# Side-chain swaps in a minibinder against a Pseudonocardia universal stress protein

The target is a universal stress protein from Pseudonocardia.

Target sequence: MGGPTLVVGHGRDASSDHALRAAIDLAARLGGRLHVVHVIDLRDYPLNVDAPDWEQRGAEALAEEQRHVEGMLADAGVSWTYEARHGEPAKALCTAAEELDAYLIVVGSRGEGLRRAISRLVDPSISHGVLRHQRRPVLVVPAHD

Starting binder sequence: GDNEIVFEILLEVFEEMGEEIRKLMAEFESMDDEELDEVFDKQLEKQVDKFEKKLKKKGFKFEDYKKYFFFLFFYPDEPAEEILRALFS

Structure prediction before any mutation:
Amino acid sequence: MGGPTLVVGHGRDASSDHALRAAIDLAARLGGRLHVVHVIDLRDYPLNVDAPDWEQRGAEALAEEQRHVEGMLADAGVSWTYEARHGEPAKALCTAAEELDAYLIVVGSRGEGLRRAISRLVDPSISHGVLRHQRRPVLVVPAHD
Amino acid sequence: GDNEIVFEILLEVFEEMGEEIRKLMAEFESMDDEELDEVFDKQLEKQVDKFEKKLKKKGFKFEDYKKYFFFLFFYPDEPAEEILRALFS
Repeated sequence: MGGPTLVVGHGRDASSDHALRAAIDLAARLGGRLHVVHVIDLRDYPLNVDAPDWEQRGAEALAEEQRHVEGMLADAGVSWTYEARHGEPAKALCTAAEELDAYLIVVGSRGEGLRRAISRLVDPSISHGVLRHQRRPVLVVPAHD
Repeated sequence: GDNEIVFEILLEVFEEMGEEIRKLMAEFESMDDEELDEVFDKQLEKQVDKFEKKLKKKGFKFEDYKKYFFFLFFYPDEPAEEILRALFS
């Protein structure tokens, strides 16, 4: 597989775009590749579940998010993959990172639930569980003006 | 050069952040998700302010280097230094 894999958490906020740009730059410099994970959190979607077409609007919003990320990646010059996952953001990112043996996890400063994943990475009580022992570096990219 | 000075500032800021998070770890189990989010938000804001202050003290503009500010949790030290050097290469 060549260089390192960077797992990037991406949500619908501007800090996620900054995180993705930083991850693209870093992957290029390291000769690595990106795996972008969008964790679906319906609280971030402008959905009206009482509207008769809410399922279609949800699907279209999810597709729009994917197109946005792929648009950023199209000119990046780095190898990349993209997936969307349901569930708790911290767990989804840690699971993806473990599956891919990620070198680094990259998140934006305002990613929901991702701060909980960070706290678990620094929690010493996990030291006895080899399969649950997450020691991967986490790069948190702040939002810029 | 200038990049080495900024690199050293970033590494110092990231190490201080990690140390402060470790001091708070005993309290994490008693926090709900909202409290934990506030702790990390305050620490991130604090460390960005420290980075800006240290840059200005050395005569650097924050605007020129804000793209290099990143927050890392390290176990052990070598991956963090490699990542930071890649950003400055």

All structures and binding changes described here are computational predictions, not experimental observations.

## Design 1

The binder takes two swaps, F to V at position 70 and Y to G at position 75, both in loops. This variant and the starting design are predicted to bind about equally well.

The start cannot be placed reliably on the target, so there are no earlier contacts to compare. In the variant, V70 rests against target L139 and P142, while G75 only grazes target R135. These contacts bring no clear gain, and the start remains the running best.

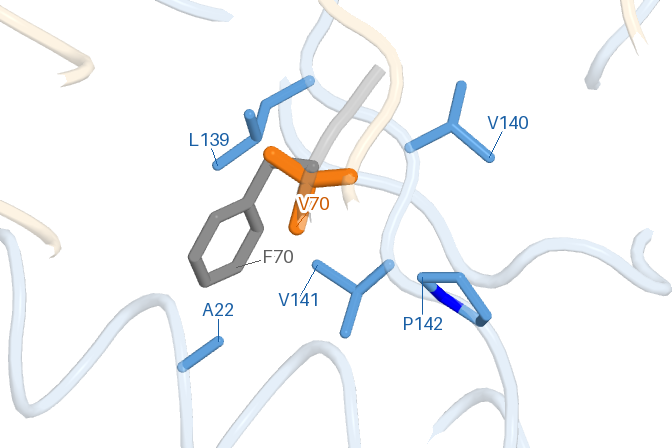
F to V at position 70 with target L139, V140, V141 and P142; old side chains are gray, new ones orange and target residues blue. Dashes in these pictures mark polar contacts in a single prediction; the description keeps to bonds found in a majority of the models.

## Design 2

The swaps are D to W at position 41, in binder helix 2, and L to D at position 87, in helix 4. In the model, they appear to compromise binding.

Neither this variant nor the start docks convincingly, so contacts cannot explain the result. Exchanging leucine for a charged side chain may remove useful hydrophobic surface, though the bulky tryptophan could also be responsible.

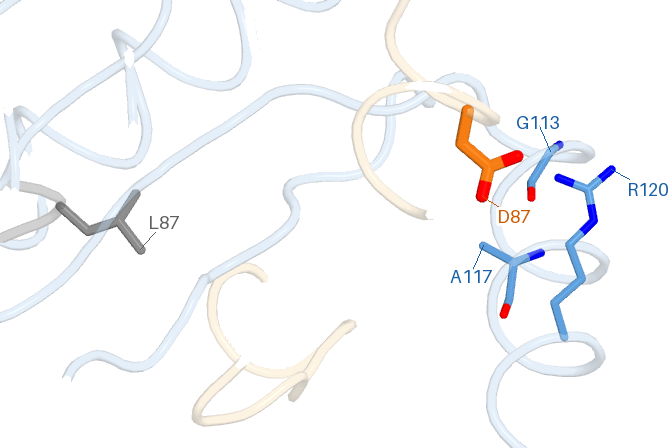
L to D at position 87, with the old binder overlaid on the new pose, and target G113, A117 and R120.

## Design 3

Binder helix 4 receives I to F at position 83 and A to G at position 86. Predicted affinity is compromised.

The placement is again uncertain. Glycine tends to destabilize helices and phenylalanine needs more room than isoleucine, so either swap might contribute. Neither is kept.

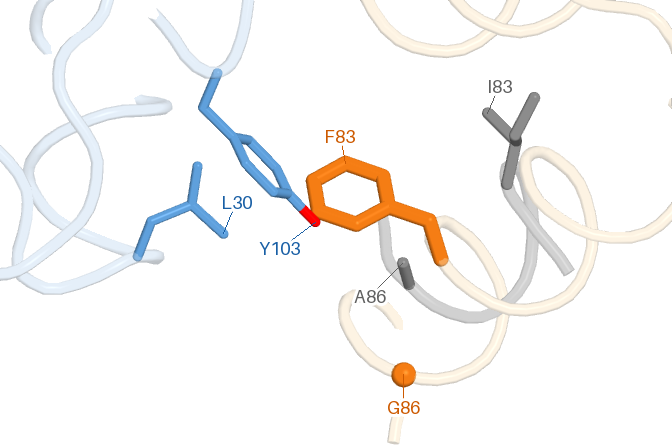
I to F at position 83 and A to G at position 86, with the old binder overlaid on the new pose, and target L30 and Y103.

## Design 4

The swaps are D to Q at position 37, in binder helix 2, and I to Y at position 83. With both in place, the binder is expected to hold the target more loosely.

No dependable contacts emerge. Both designs with an aromatic ring at position 83 fare worse, which may indicate limited space, but this one also loses a negative charge at position 37.

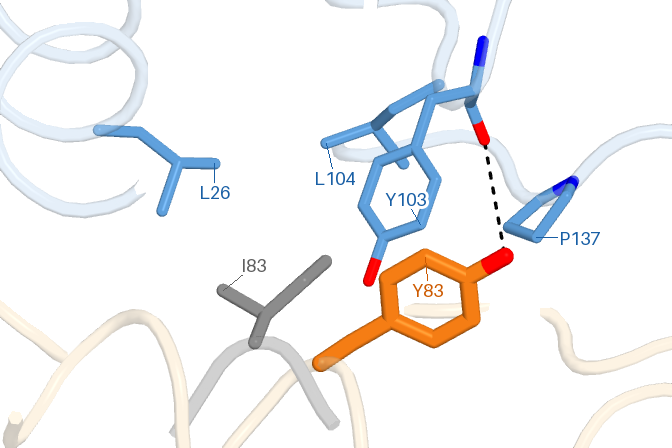
I to Y at position 83, with target L26, Y103, L104 and P137.

## Design 5

F to V at position 70 is paired with F to E at position 88, in binder helix 4. Against the running best, the variant is predicted to bind more weakly.

The model finds no trustworthy arrangement for the complex. Since V70 also appears in the neutral design 1, suspicion falls on the charge replacing a hydrophobic ring at position 88, although the comparison does not isolate it.

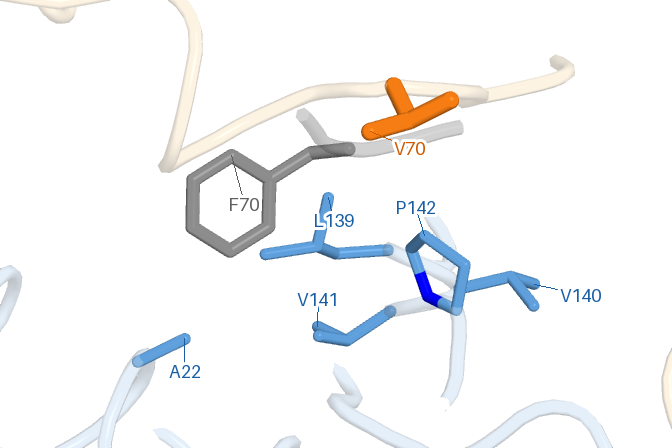
F to V at position 70, with target A22, L139, V140, V141 and P142.

## Design 6

The swaps are D to E at position 32, in a binder loop, and K to L at position 67, in helix 3. According to the calculation, they appear to weaken binding.

The first swap lengthens an acidic side chain and the second removes a positive charge. With the docking unresolved, contacts offer no explanation, and the start is still the running best.

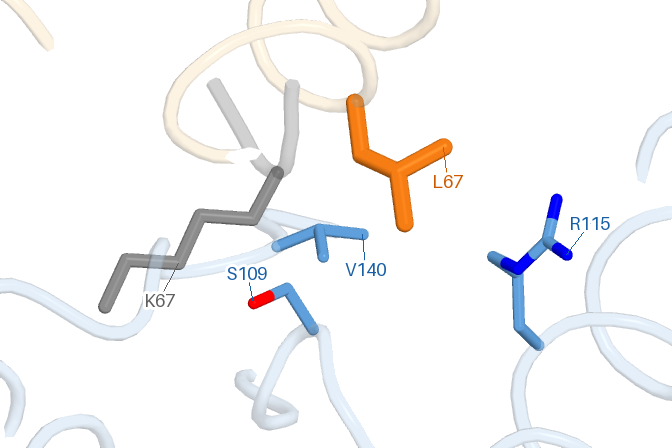
K to L at position 67, with the old binder overlaid on the new pose, and target S109, R115 and V140.

## Design 7

F to V at position 70 is combined with P to M at position 79, in binder helix 4. Predicted affinity is greatly improved.

Unlike the start, this binder has a well-defined position on the target. V70 lies against L139 on a target strand, and M79 against target Y103 and P137. Methionine's flexible, nonpolar side chain plausibly suits those rings, and removing proline may help the helix. V70 brings no gain in designs 1 and 5, which points toward M79 or the combination, but M79 is not tested alone. Both swaps carry forward in the new running best.

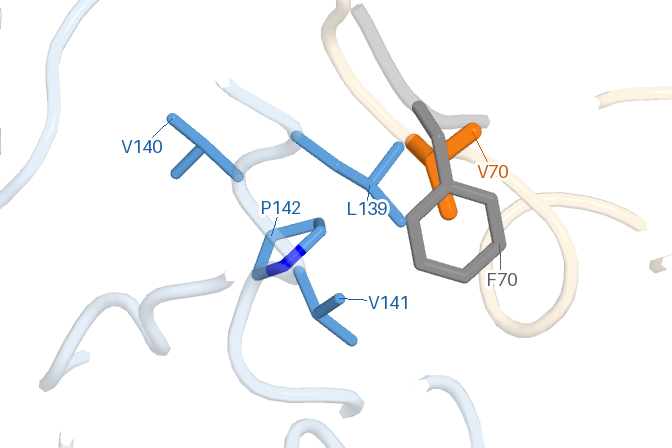
F to V at position 70, with the old binder overlaid on the new pose, and target L139, V140, V141 and P142.

## Design 8

The swaps are F to L at position 71, in the binder's strand, and F to Y at position 74, in the following loop. Once they are adopted, the binder is predicted to bind much more loosely.

Binder F71 touches target L114, V140 and P142. L71 keeps the backbone hydrogen bond to V140 but loses the side-chain packing. Binder F74 lies against target L131, R135 and R136, whereas Y74 only brushes P137. The binder also moves, and its M25 and F28 leave target R135. Backbone pairing alone therefore seems insufficient, and both swaps are dropped.

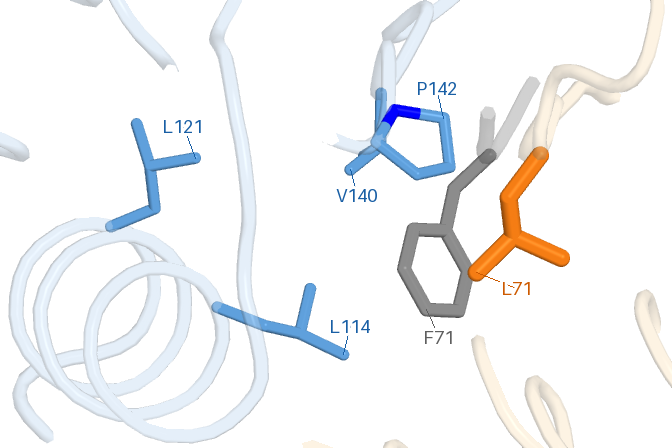
F to L at position 71, with target L114, L121, V140 and P142.

## Design 9

The swaps are Y to Q at position 68, in binder helix 3, and F to Y at position 69, in the adjoining loop. Relative to the running best, computed binding is far weaker.

Position 68 makes no lasting contact with either side chain, and Y69 meets target L114 just as F69 does. The losses are elsewhere: binder F28, F40 and D41 part from target R135, R132 and H128, respectively. Local contacts do not explain this, though Y68 may help support the binder's fold.

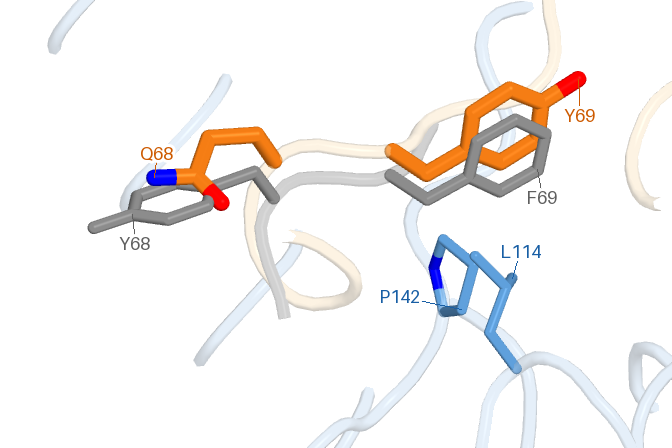
F to Y at position 69 and Y to Q at position 68, with target L114 and P142.

## Design 10

F to Y at position 69 returns, with M to E at position 79. In the model, the pair appears to compromise binding severely.

The running best sets F69 against target L114 and M79 against target Y103 and P137, but the variant has no reliable placement. Glutamate is probably a poor match for the largely nonpolar site of M79. However, Y69 also features in the large drop of design 9, so it may share the blame.

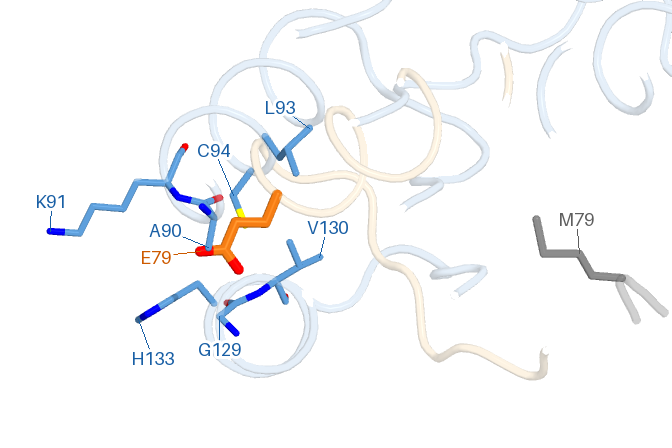
M to E at position 79, with the variant overlaid on the earlier pose, and target residues including L93, C94, V130 and H133.

## Design 11

Binder helix 2 receives F to A at position 40 and E to K at position 45. Predicted affinity is heavily compromised.

Binder F40 nestles against target H128, L131 and R132, and the small A40 keeps none of these contacts. K45 reaches target I118, where E45 has no regular partner. Binder D37 loses its salt bridge to target R132 and gains a hydrogen bond to H128. Removing the ring is a likely cause of the decline, although the charge reversal cannot be excluded.

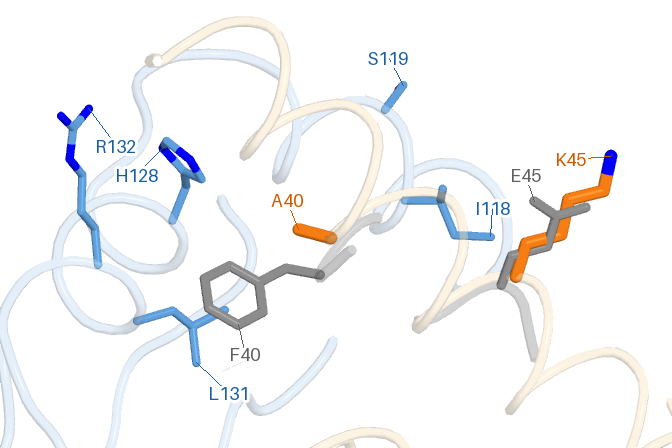
F to A at position 40 and E to K at position 45, with target I118, H128, L131 and R132.

## Design 12

The swaps are E to P at position 45 and F to R at position 69. With these adopted, the binder is expected to hold the target far more loosely.

The model can no longer settle the binder in place. E45 has no persistent target contact to lose, but proline could kink helix 2. Arginine puts a charge where F69 meets target L114. All three designs that make position 69 more polar fare much worse, though each carries a second swap.

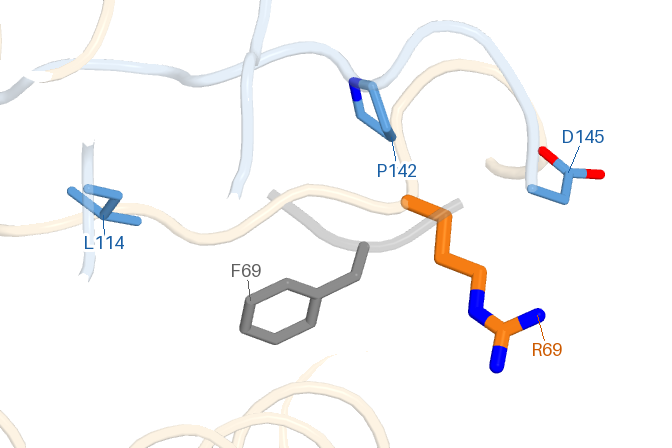
F to R at position 69, with target L114, P142 and D145.

## Design 13

The swaps are Q to Y at position 47, in binder helix 2, and F to L at position 73, in the strand. Compared with the running best, the variant is predicted to bind much more weakly.

Position 47 stays off the target. L73 retains both the contact of F73 with target L131 and its backbone hydrogen bond to V138. Elsewhere, some contacts form, but binder F28 leaves target R135, and binder D33 and D37 lose their interactions with target R132. The smaller leucine may support the interface differently, but its own contacts do not account for the drop.

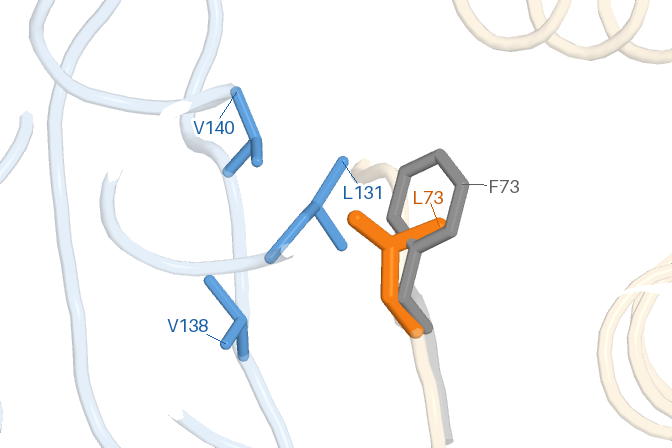
F to L at position 73, with target L131, V138 and V140.

## Design 14

The loop after the binder's strand receives F to N at position 74 and Y to V at position 75. According to the prediction, these swaps appear to boost binding.

N74 gives up the contact of F74 with target L131, stays against R135 and R136, and adds hydrogen bonds to the target backbone at V122 and R136. Its small amide can make bonds that a phenyl ring cannot. V75 sits against target P137, which Y75 only skims.

The binder also repositions, bringing its F28 onto target D123 and I126 and its D33 into a salt bridge with target R120. The gain may reflect both the new bonds and this rearrangement, and it belongs to the pair. Both swaps join V70 and M79 in the running best.

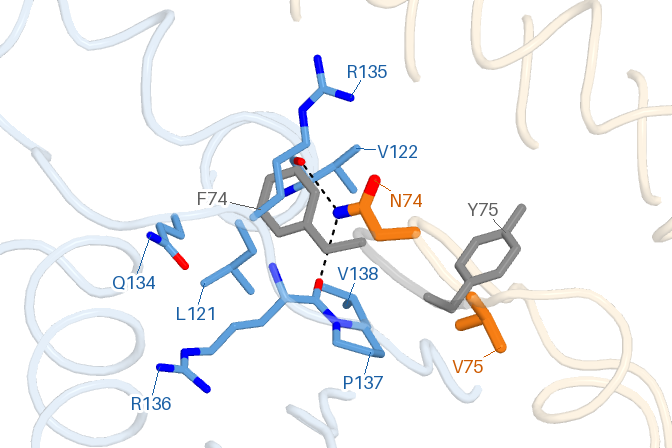
F to N at position 74 and Y to V at position 75, with target V122, R135, R136 and P137.

## Design 15

Binder helix 1 receives V to A at position 6 and I to V at position 21. Predicted affinity falls sharply.

Neither position engages the target consistently, before or after. Yet the binder shifts, separating its M25 from target R135 and its F28 from target D123 and I126. Both swaps shrink hydrophobic side chains, so looser packing within the binder is a possible indirect cause.

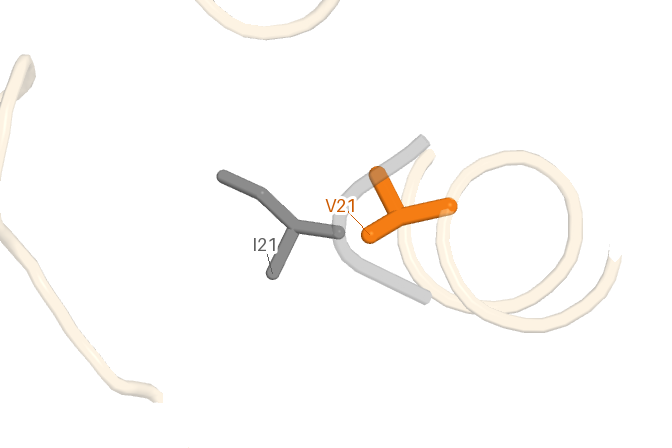
I to V at position 21, with no target residue near enough to be drawn.

## Design 16

K to E at position 23, in binder helix 1, accompanies F to L at position 73. The resulting binder is predicted to bind the target much more loosely.

Position 23 has no stable target partner in either form. In the running best, F73 fits against target V122, V138 and V140. L73 keeps the backbone bond to V138, but its side chain meets L114 and V140 in a different binding arrangement. Together with design 13, this suggests that leucine fills the site less well than phenylalanine.

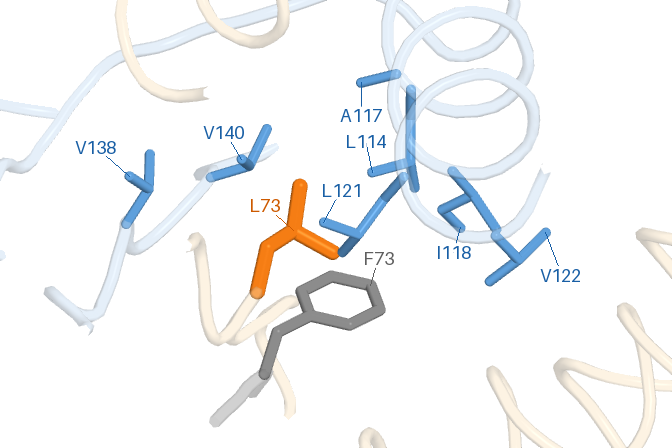
F to L at position 73, with target L114, V122, V138 and V140.

## Design 17

Binder helix 2 receives L to K at position 36 and V to E at position 48. Set against the running best, the variant has far weaker predicted binding.

Binder L36 leans on target S119 and I126, and K36 keeps neither contact. Position 48 remains out of contact. As the binder moves, its F28 loses target I126 and its K67 loses target H144. A charge probably suits the surface at I126 poorly, and E48 might also disturb the fold.

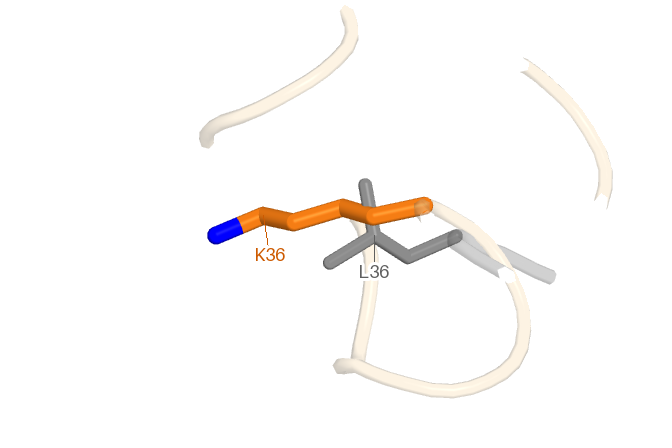
L to K at position 36, with the old binder overlaid on the new pose and no target residue near enough to be drawn.

## Design 18

The swaps are D to R at position 33, in binder helix 2, and F to Y at position 73. In the model, they appear to compromise binding.

Binder D33 forms a salt bridge with target R120, which the positively charged R33 cannot make. Y73 preserves the backbone bond and side-chain contact with target V138, but trades V122 and V140 for L131. The binder shifts, and its M25 and F28 lose contacts. Both charge repulsion and a hydroxyl in a nonpolar site are plausible causes.

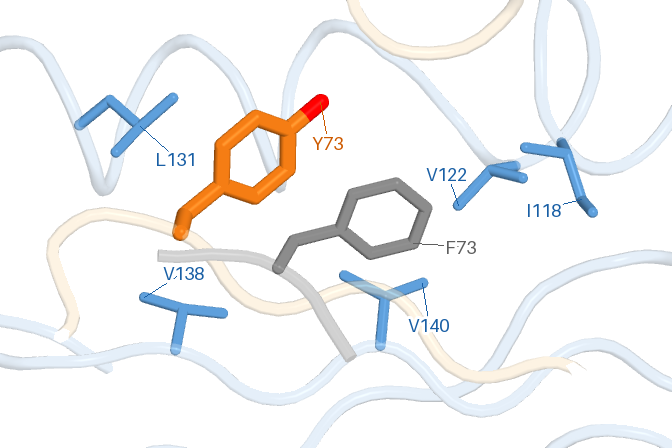
F to Y at position 73, with target I118, V122, L131, V138 and V140.

## The best design and what the predictions favor

Design 14 is the best overall, with a confidently modelled interface and far stronger predicted binding than the start. It carries V70, N74, V75 and M79.

Final binder sequence: GDNEIVFEILLEVFEEMGEEIRKLMAEFESMDDEELDEVFDKQLEKQVDKFEKKLKKKGFKFEDYKKYFVFLFNVPDEMAEEILRALFS

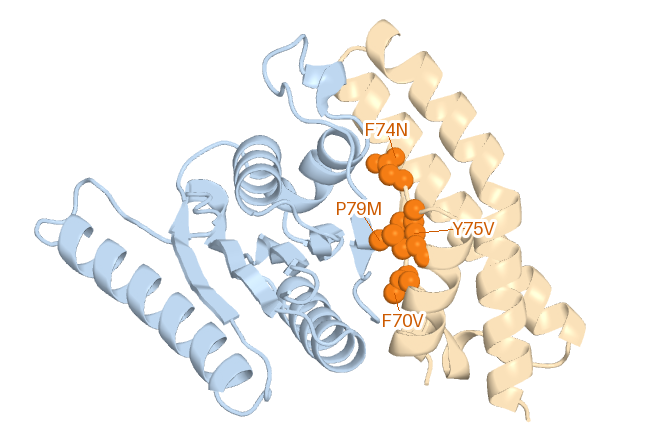
The final complex, with the target pale blue, the binder pale orange and side chains that differ from the start as orange spheres.

The predictions favor a binder strand that pairs with the target's own, through backbone hydrogen bonds from binder F71 to target V140 and from binder F73 to target V138. Phenylalanine is preferred at both positions, covering target V122, V138, V140 and P142. Beside them, binder V70 and L72 give nonpolar cover to target L139. The next loop favors a compact hydrogen-bonding residue, N74, at the backbone of target V122 and R136, with V75 against target P137.

The binder's helices carry both flanks. On one, hydrophobic M79, I83 and L87 cover target A22, L26, Y103, L104, P137 and L139, while binder A86 and S89 hydrogen-bond to target R29. On the other, hydrophobic M25, F28, L36 and F40 cover target I118, S119, V122, D123 and I126, and acidic D33 and D37 complement the target's R116 and R120.

Because every swap is tested in a pair, single-position preferences remain inferences. The predictions argue against charges at binder positions 36 and 79, a positive charge at 33, polar replacements at 69, and smaller side chains at 40, 71 and 73. They also discourage trimming hydrophobic residues away from the interface, which may hold the binding surface in shape.